An asparagine on one of the target's helices is the most distinctive residue of this site. Its amide can both donate and accept hydrogen bonds, and close by lie a glutamate and a patch of leucine and valine side chains. The target is an XRE-family helix-turn-helix transcriptional regulator from Actinomycetes, possibly just one domain of it, and the binder is a nanobody of 124 residues.

Target sequence: MTDGNRTGSALQEQAVQHLCRVLRSARETRGLTQAQIAESAGMTRNHYQLLEAGRSATGDLANPRLSTICALANVLELPLGDLLA

Starting nanobody: QVQLVESGGGLVQAGGSLRLSCAASGRTGSIQAIGWFRQAPGKEREFVAAIRWLLGTTYYADSVKGRFTISRDNAKNTVYLQMNSLKPEDTAVYYCAAKVNTYNSYSAEAYDYWGQGTQVTVSS

Predicted starting complex, target first:
Amino acid sequence: MTDGNRTGSALQEQAVQHLCRVLRSARETRGLTQAQIAESAGMTRNHYQLLEAGRSATGDLANPRLSTICALANVLELPLGDLLA
Amino acid sequence: QVQLVESGGGLVQAGGSLRLSCAASGRTGSIQAIGWFRQAPGKEREFVAAIRWLLGTTYYADSVKGRFTISRDNAKNTVYLQMNSLKPEDTAVYYCAAKVNTYNSYSAEAYDYWGQGTQVTVSS
Repeated sequence: MTDGNRTGSALQEQAVQHLCRVLRSARETRGLTQAQIAESAGMTRNHYQLLEAGRSATGDLANPRLSTICALANVLELPLGDLLA
Repeated sequence: QVQLVESGGGLVQAGGSLRLSCAASGRTGSIQAIGWFRQAPGKEREFVAAIRWLLGTTYYADSVKGRFTISRDNAKNTVYLQMNSLKPEDTAVYYCAAKVNTYNSYSAEAYDYWGQGTQVTVSS
């Protein structure tokens, strides 16, 4: 595959690393547990824990639904854009 | 699947205070926010105050800022509305409501569960 595919994949890896940093920082700053955020966002604690680690349940790079990102932005009271870039 | 019961309404003279309570039961872990609304006869239901469940961020209508305080007891599934410096125009049925969705709206249409209401009457 051409560099274009690798550029897109590299962008996804970069976005996931950013998401992980923002989620962890926001949670820690607010004094929240992973379980508290997960419950409020309508997901399991294990699912949230994997997401914060940048992984899916199969060990692949995390690929959360947009709806998941929106729920987390709402729960953490962050602008949606802060989670993405 | 969330039940809300208001209490604490009554008759009070202008300048007085009342504290309303909203006891939540059922699937309270799904609550995003609790809000208070009020409705006077012949008027539409009006937003009064809201509190975010997880972080405790509060919102107030301009007409009640500085006089009303919304709070939550962390050990109980109960939200309070402390109403000070009451005026006759505060007379209404007060409803608590629970929002279980994550949409960014605090209008009445965004609230999924409603209590029965409690009457507050402020006499001159």

All structures and outcomes here are computed, and no experiment supports them. Numbering runs sequentially along each chain, with no antibody scheme.

In the starting model, the nanobody's CDR2 covers much of the site. Its Arg52 hydrogen-bonds to the side chain and backbone of that asparagine, target Asn74, and forms a salt bridge with target Glu77, which also hydrogen-bonds to binder Thr57. Binder Leu54 rests on target Leu32, and binder Leu55 lies against target Arg30, Leu32, Leu76 and Glu77. From CDR1, Gln32 hydrogen-bonds to the backbone of target Ser40. From CDR3, Thr102 sits against target Ala71 and Asn74 and bonds to the latter through its own backbone. Each round mutates the best design so far and is judged against it.

The first round, G29R+R52Y, is predicted to be severely damaging. Binder Gly29 in CDR1 only grazes target Glu39, whereas Arg52 links Asn74 and Glu77, and the mutant cannot be placed reliably on the target. Tyrosine has no positive charge for the salt bridge, and replacing a glycine can restrict a loop, so either mutation could be responsible.

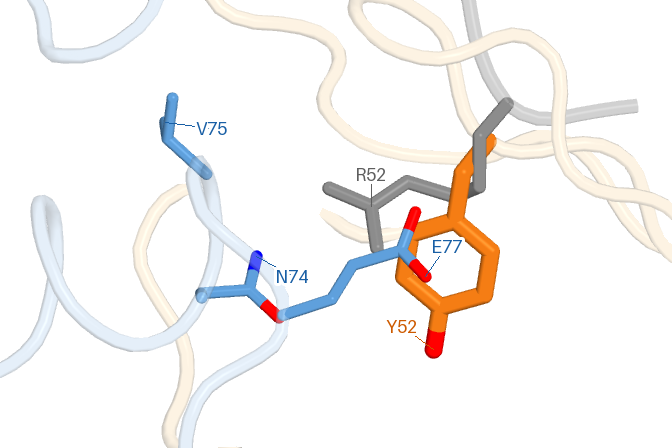
R52Y beside target Asn74, Val75 and Glu77, with the old side chain in gray, the new one in orange and the target's residues in blue. These views use one predicted model apiece and draw its polar contacts as dashes; the description keeps to bonds found in a majority of the models.

L55F, in CDR2, is predicted to be damaging. The leucine fits among target Arg30, Leu32, Leu76 and Glu77, but with phenylalanine the model finds no convincing binding position. Both side chains are hydrophobic, so the larger, rigid ring is probably the wrong shape.

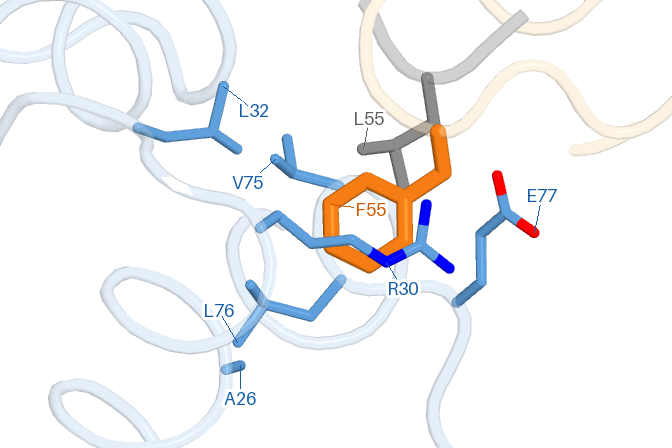
L55F among target Arg30, Leu32, Leu76 and Glu77.

The prediction for L55V is also damaging. The contacts that leucine makes with that same patch give way to an uncertain placement of the nanobody. Valine is shorter and branches next to the backbone, so it may fail to reach the surface.

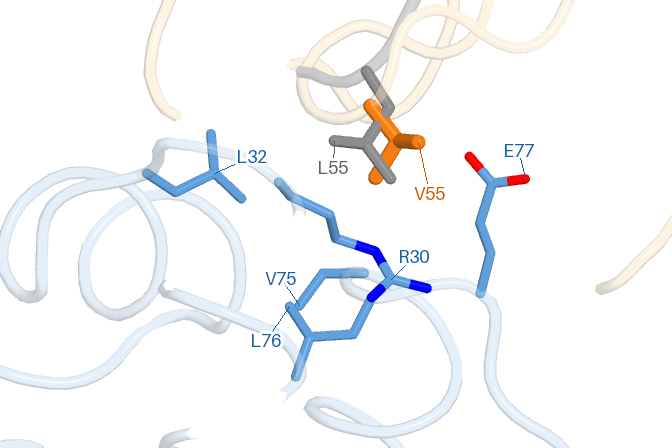
L55V near target Arg30, Leu32, Leu76 and Glu77.

R52S is predicted to be damaging, and no dependable complex emerges. Serine can hydrogen-bond, but it has neither the length to span target Asn74 and Glu77 nor a charge to pair with the glutamate. Since the mutation is made alone, it shows that the arginine itself matters in the model.

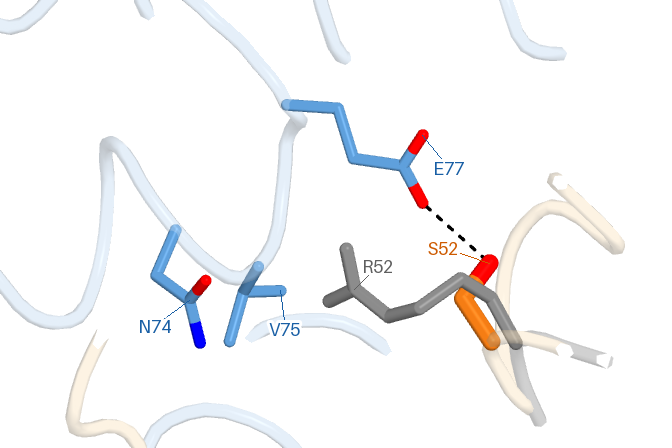
R52S with target Asn74, Val75 and Glu77.

Y103V, in CDR3, is predicted to be tolerated, with essentially no change. Tyrosine and valine alike only brush target Asn74, which suggests that the ring contributes little. The best design so far keeps its tyrosine.

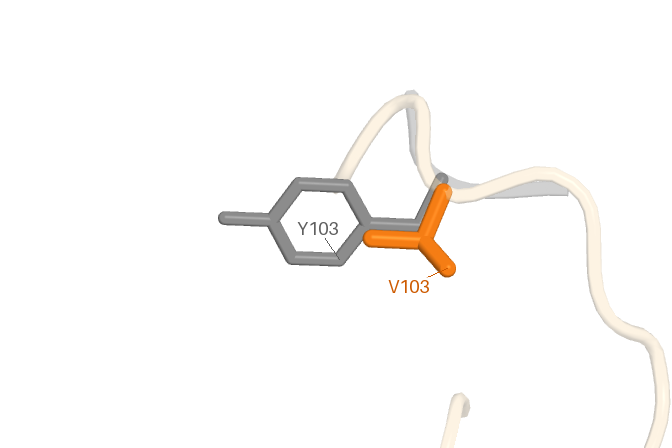
Y103V, with no target residue close enough to be drawn.

For L54A in CDR2, the predicted effect is severely damaging. The leucine leans on target Leu32, and with only a methyl group in its place the nanobody has no well-defined position. That nonpolar contact is apparently worth more than its modest extent suggests.

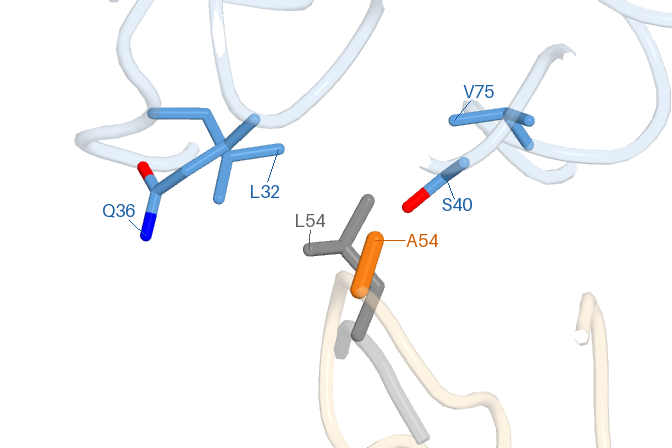
L54A near target Leu32, Gln36, Ser40 and Val75.

Q32Y+Y103H is predicted to be advantageous and becomes the best design so far. Where binder Gln32 bonds to the backbone of target Ser40, Tyr32 bonds to the backbone of Asn74 and lays its ring against Asn74 and Val75. His103 has no lasting contact with the target. Elsewhere, Arg52 trades its bond to the Asn74 side chain for one to the Val75 backbone, Leu54 reaches target Gln36, and Thr102 stops pressing against Asn74. The new contacts make the tyrosine a plausible cause, but the two mutations cannot be separated.

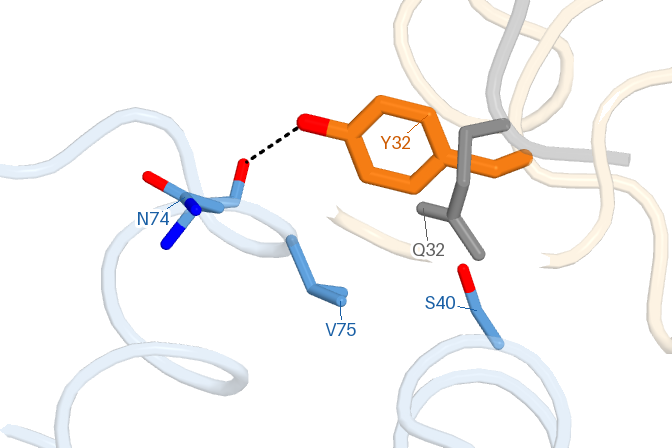
Q32Y with target Ser40, Asn74 and Val75.

Y111F, in CDR3, is predicted to be advantageous and is carried forward as well. Neither ring touches the target consistently, yet binder Asn104 gains a hydrogen bond to target Asn74. Removing the hydroxyl may let the loop settle differently, though the contacts do not show how.

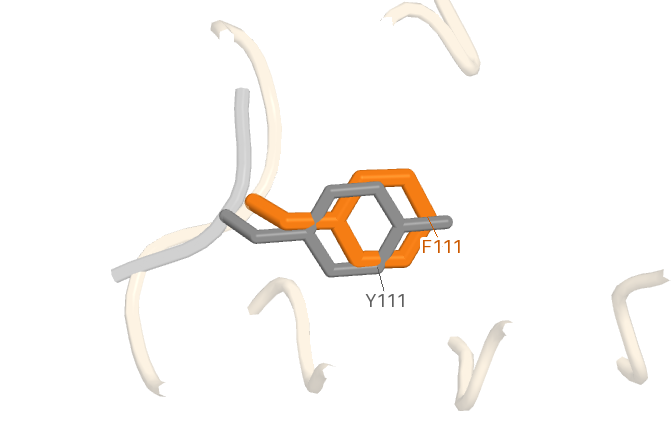
Y111F, with no target residue near enough to appear.

Tried on this updated design, L55V is predicted to be severely damaging. Binder Leu55 here lies against target Arg30, Leu76 and Glu77, and valine again leaves the complex unresolved. The changes in the other loops evidently do not make up for the shorter side chain.

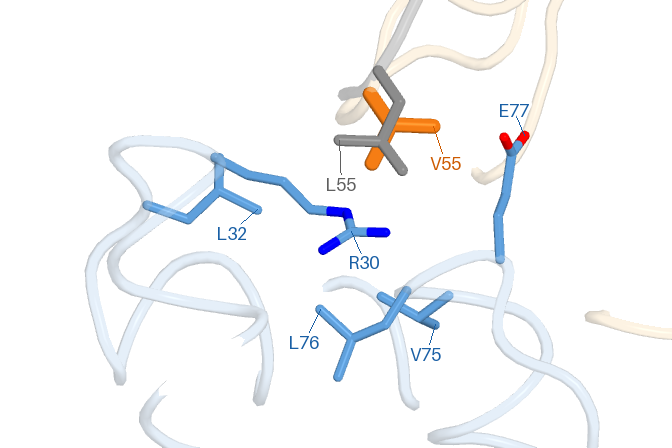
L55V in the updated design, near target Arg30, Leu76 and Glu77.

The pair L55V+T102N is predicted to be severely damaging too. It alters both the leucine's patch and binder Thr102, which touches target Ala71 and bonds through its backbone to Asn74, and no credible binding arrangement results. L55V alone does comparable harm, so we learn only that Asn102 does not rescue it.

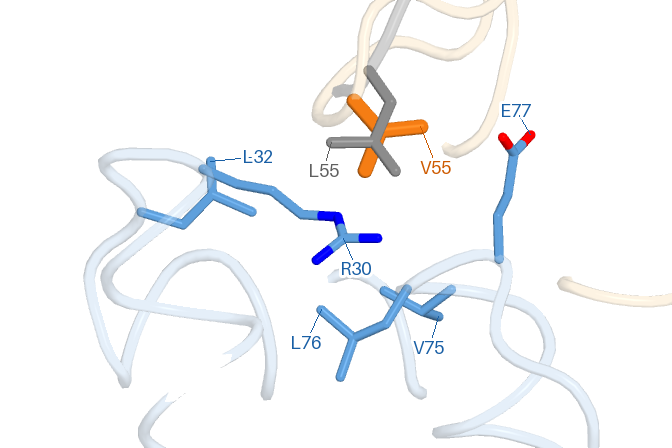
L55V, from the double mutant, near target Arg30, Leu76 and Glu77.

R27N+T57R brings a change predicted to be severely damaging. In CDR1, Arg27 has a salt bridge to target Glu39 in the best design so far, whereas Asn27 makes no steady contact. In CDR2, Arg57 replaces the threonine's hydrogen bond to target Glu77 with a salt bridge and close packing, while Arg52 loses its bond to the Val75 backbone. The lost bridge could be the cost, or two arginines may crowd one glutamate. Either way, a new salt bridge does not guarantee a better design.

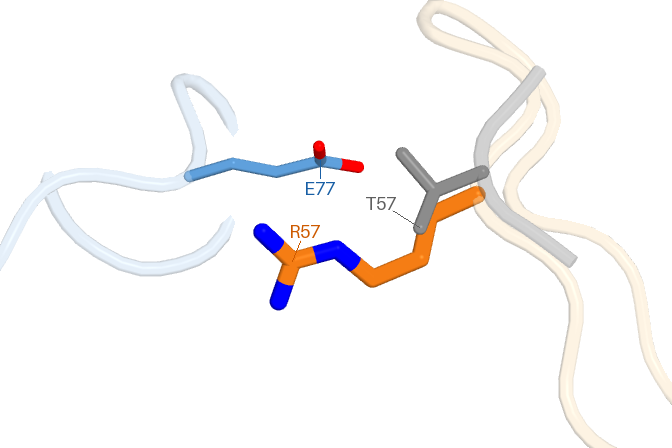
T57R next to target Glu77.

Y32W is predicted to be severely damaging. Binder Tyr32 bonds to the backbone of target Asn74 and covers Asn74 and Val75, but with tryptophan the model cannot settle on a complex. The double ring is probably too bulky, and its hydrogen-bond donor points in a different direction.

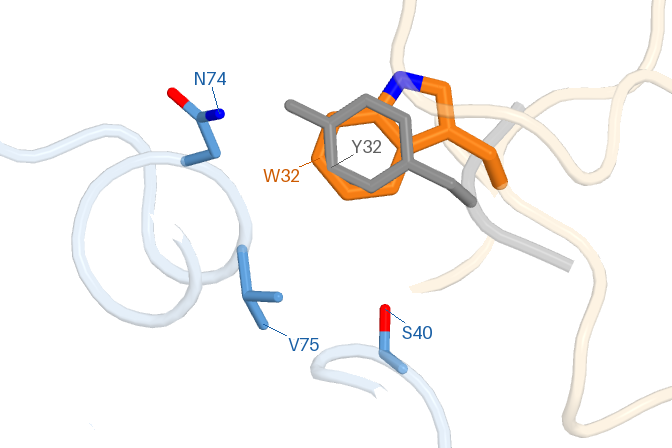
Y32W with target Ser40, Asn74 and Val75.

With T102I, the predicted outcome is severely damaging. The threonine's contact with target Ala71 and its backbone bond to Asn74 give way to an unreliable placement. Isoleucine keeps the branching but adds bulk and drops the hydroxyl, and either difference could matter.

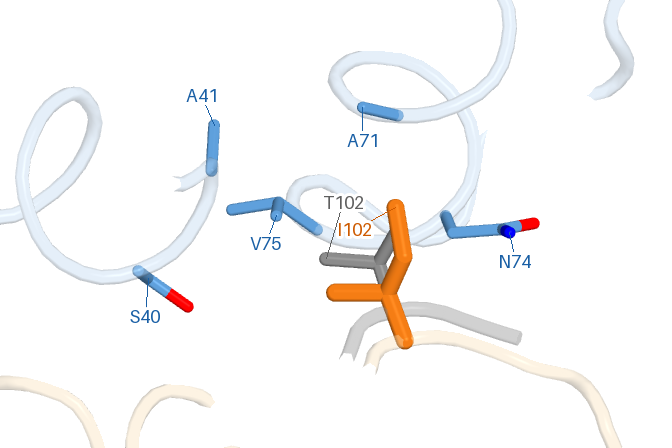
T102I near target Ser40, Ala71, Asn74 and Val75.

T102N on its own is predicted to be damaging. Binder Asn102 keeps the Ala71 contact and the backbone bond to Asn74, and adds a hydrogen bond to the backbone of target Ser40. However, Tyr32 no longer lies against Asn74, and Leu55 comes away from target Arg30. The new bond seems to be paid for with a poorer fit elsewhere.

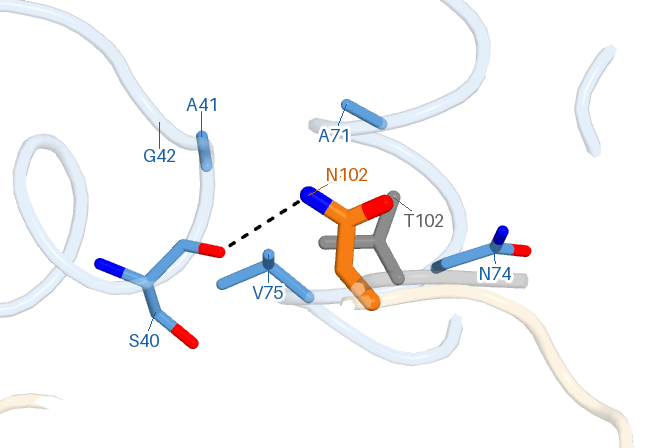
T102N near target Ser40, Ala71, Asn74 and Val75.

Y32N is predicted to be advantageous and joins the best design so far. The tyrosine's ring contacts and its bond to the target backbone are replaced by a hydrogen bond to the Asn74 side chain. Binder Arg52 regains its own bond to that side chain, releasing the Val75 backbone, and Thr102 rests against Asn74 again. A small amide plausibly leaves room for its neighbours to gather around the target asparagine, consistent with the poor showing of the much larger tryptophan.

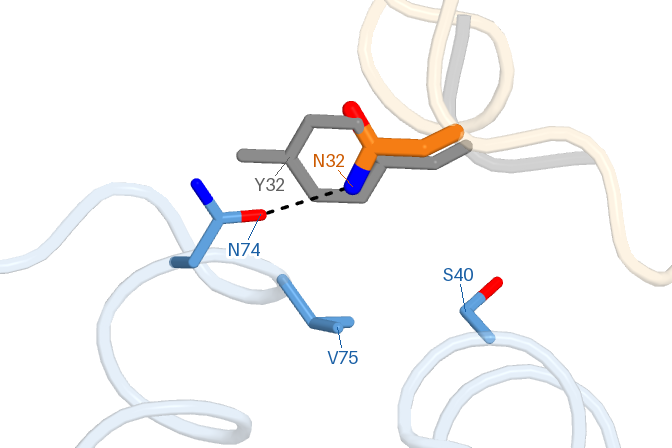
Y32N with target Ser40, Asn74 and Val75.

T102E is predicted to be severely damaging. Glutamate retains the threonine's contacts with target Ala71 and Asn74, including the backbone bond, but binder Asn104 loses its hydrogen bond to Asn74. That change alone hardly explains so large a drop. A negative charge may be unwelcome here, although the results with isoleucine and asparagine suggest that outgrowing threonine is itself costly.

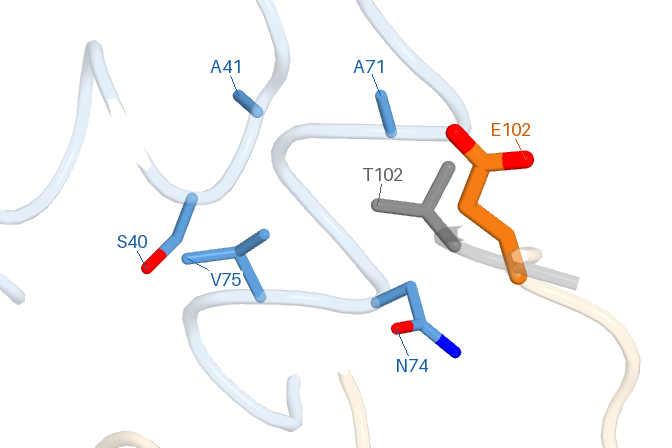
T102E near target Ser40, Ala71, Asn74 and Val75.

The best design overall carries Q32N+Y103H+Y111F. It is predicted to be far better than the starting nanobody, and its interface is modelled with confidence.

Final nanobody: QVQLVESGGGLVQAGGSLRLSCAASGRTGSINAIGWFRQAPGKEREFVAAIRWLLGTTYYADSVKGRFTISRDNAKNTVYLQMNSLKPEDTAVYYCAAKVNTHNSYSAEAFDYWGQGTQVTVSS

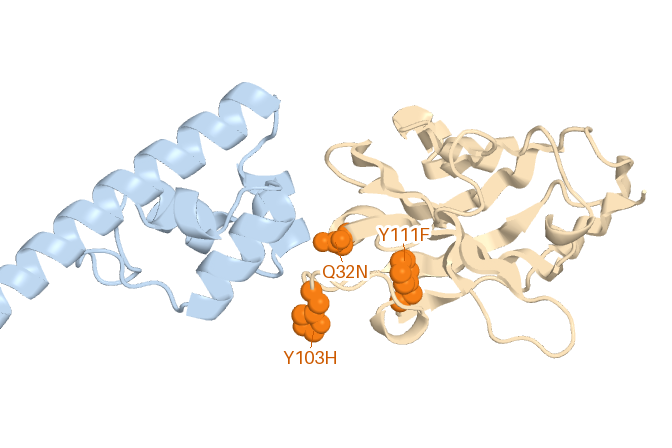
The whole final complex, with the target in pale blue, the binder in pale orange and the side chains that differ from the start as orange spheres.

The predictions favor a binder that surrounds target Asn74 with hydrogen bonds, from a small amide at position 32, Arg52, the backbone of Thr102 and Asn104. Arg52 also supplies the charge for target Glu77, with Thr57 as a neutral partner beside it. They favor leucine at both 54 and 55, the first against target Leu32 and the second against Arg30, Leu32 and Glu77, and a compact threonine at 102 against Ala71. Position 103 appears permissive, and phenylalanine is preferred to tyrosine at 111, seemingly through an indirect effect. They argue against shortening either leucine, placing a ring at 55, giving up Arg52, putting tryptophan at 32 or enlarging Thr102, even when a replacement offers an extra hydrogen bond.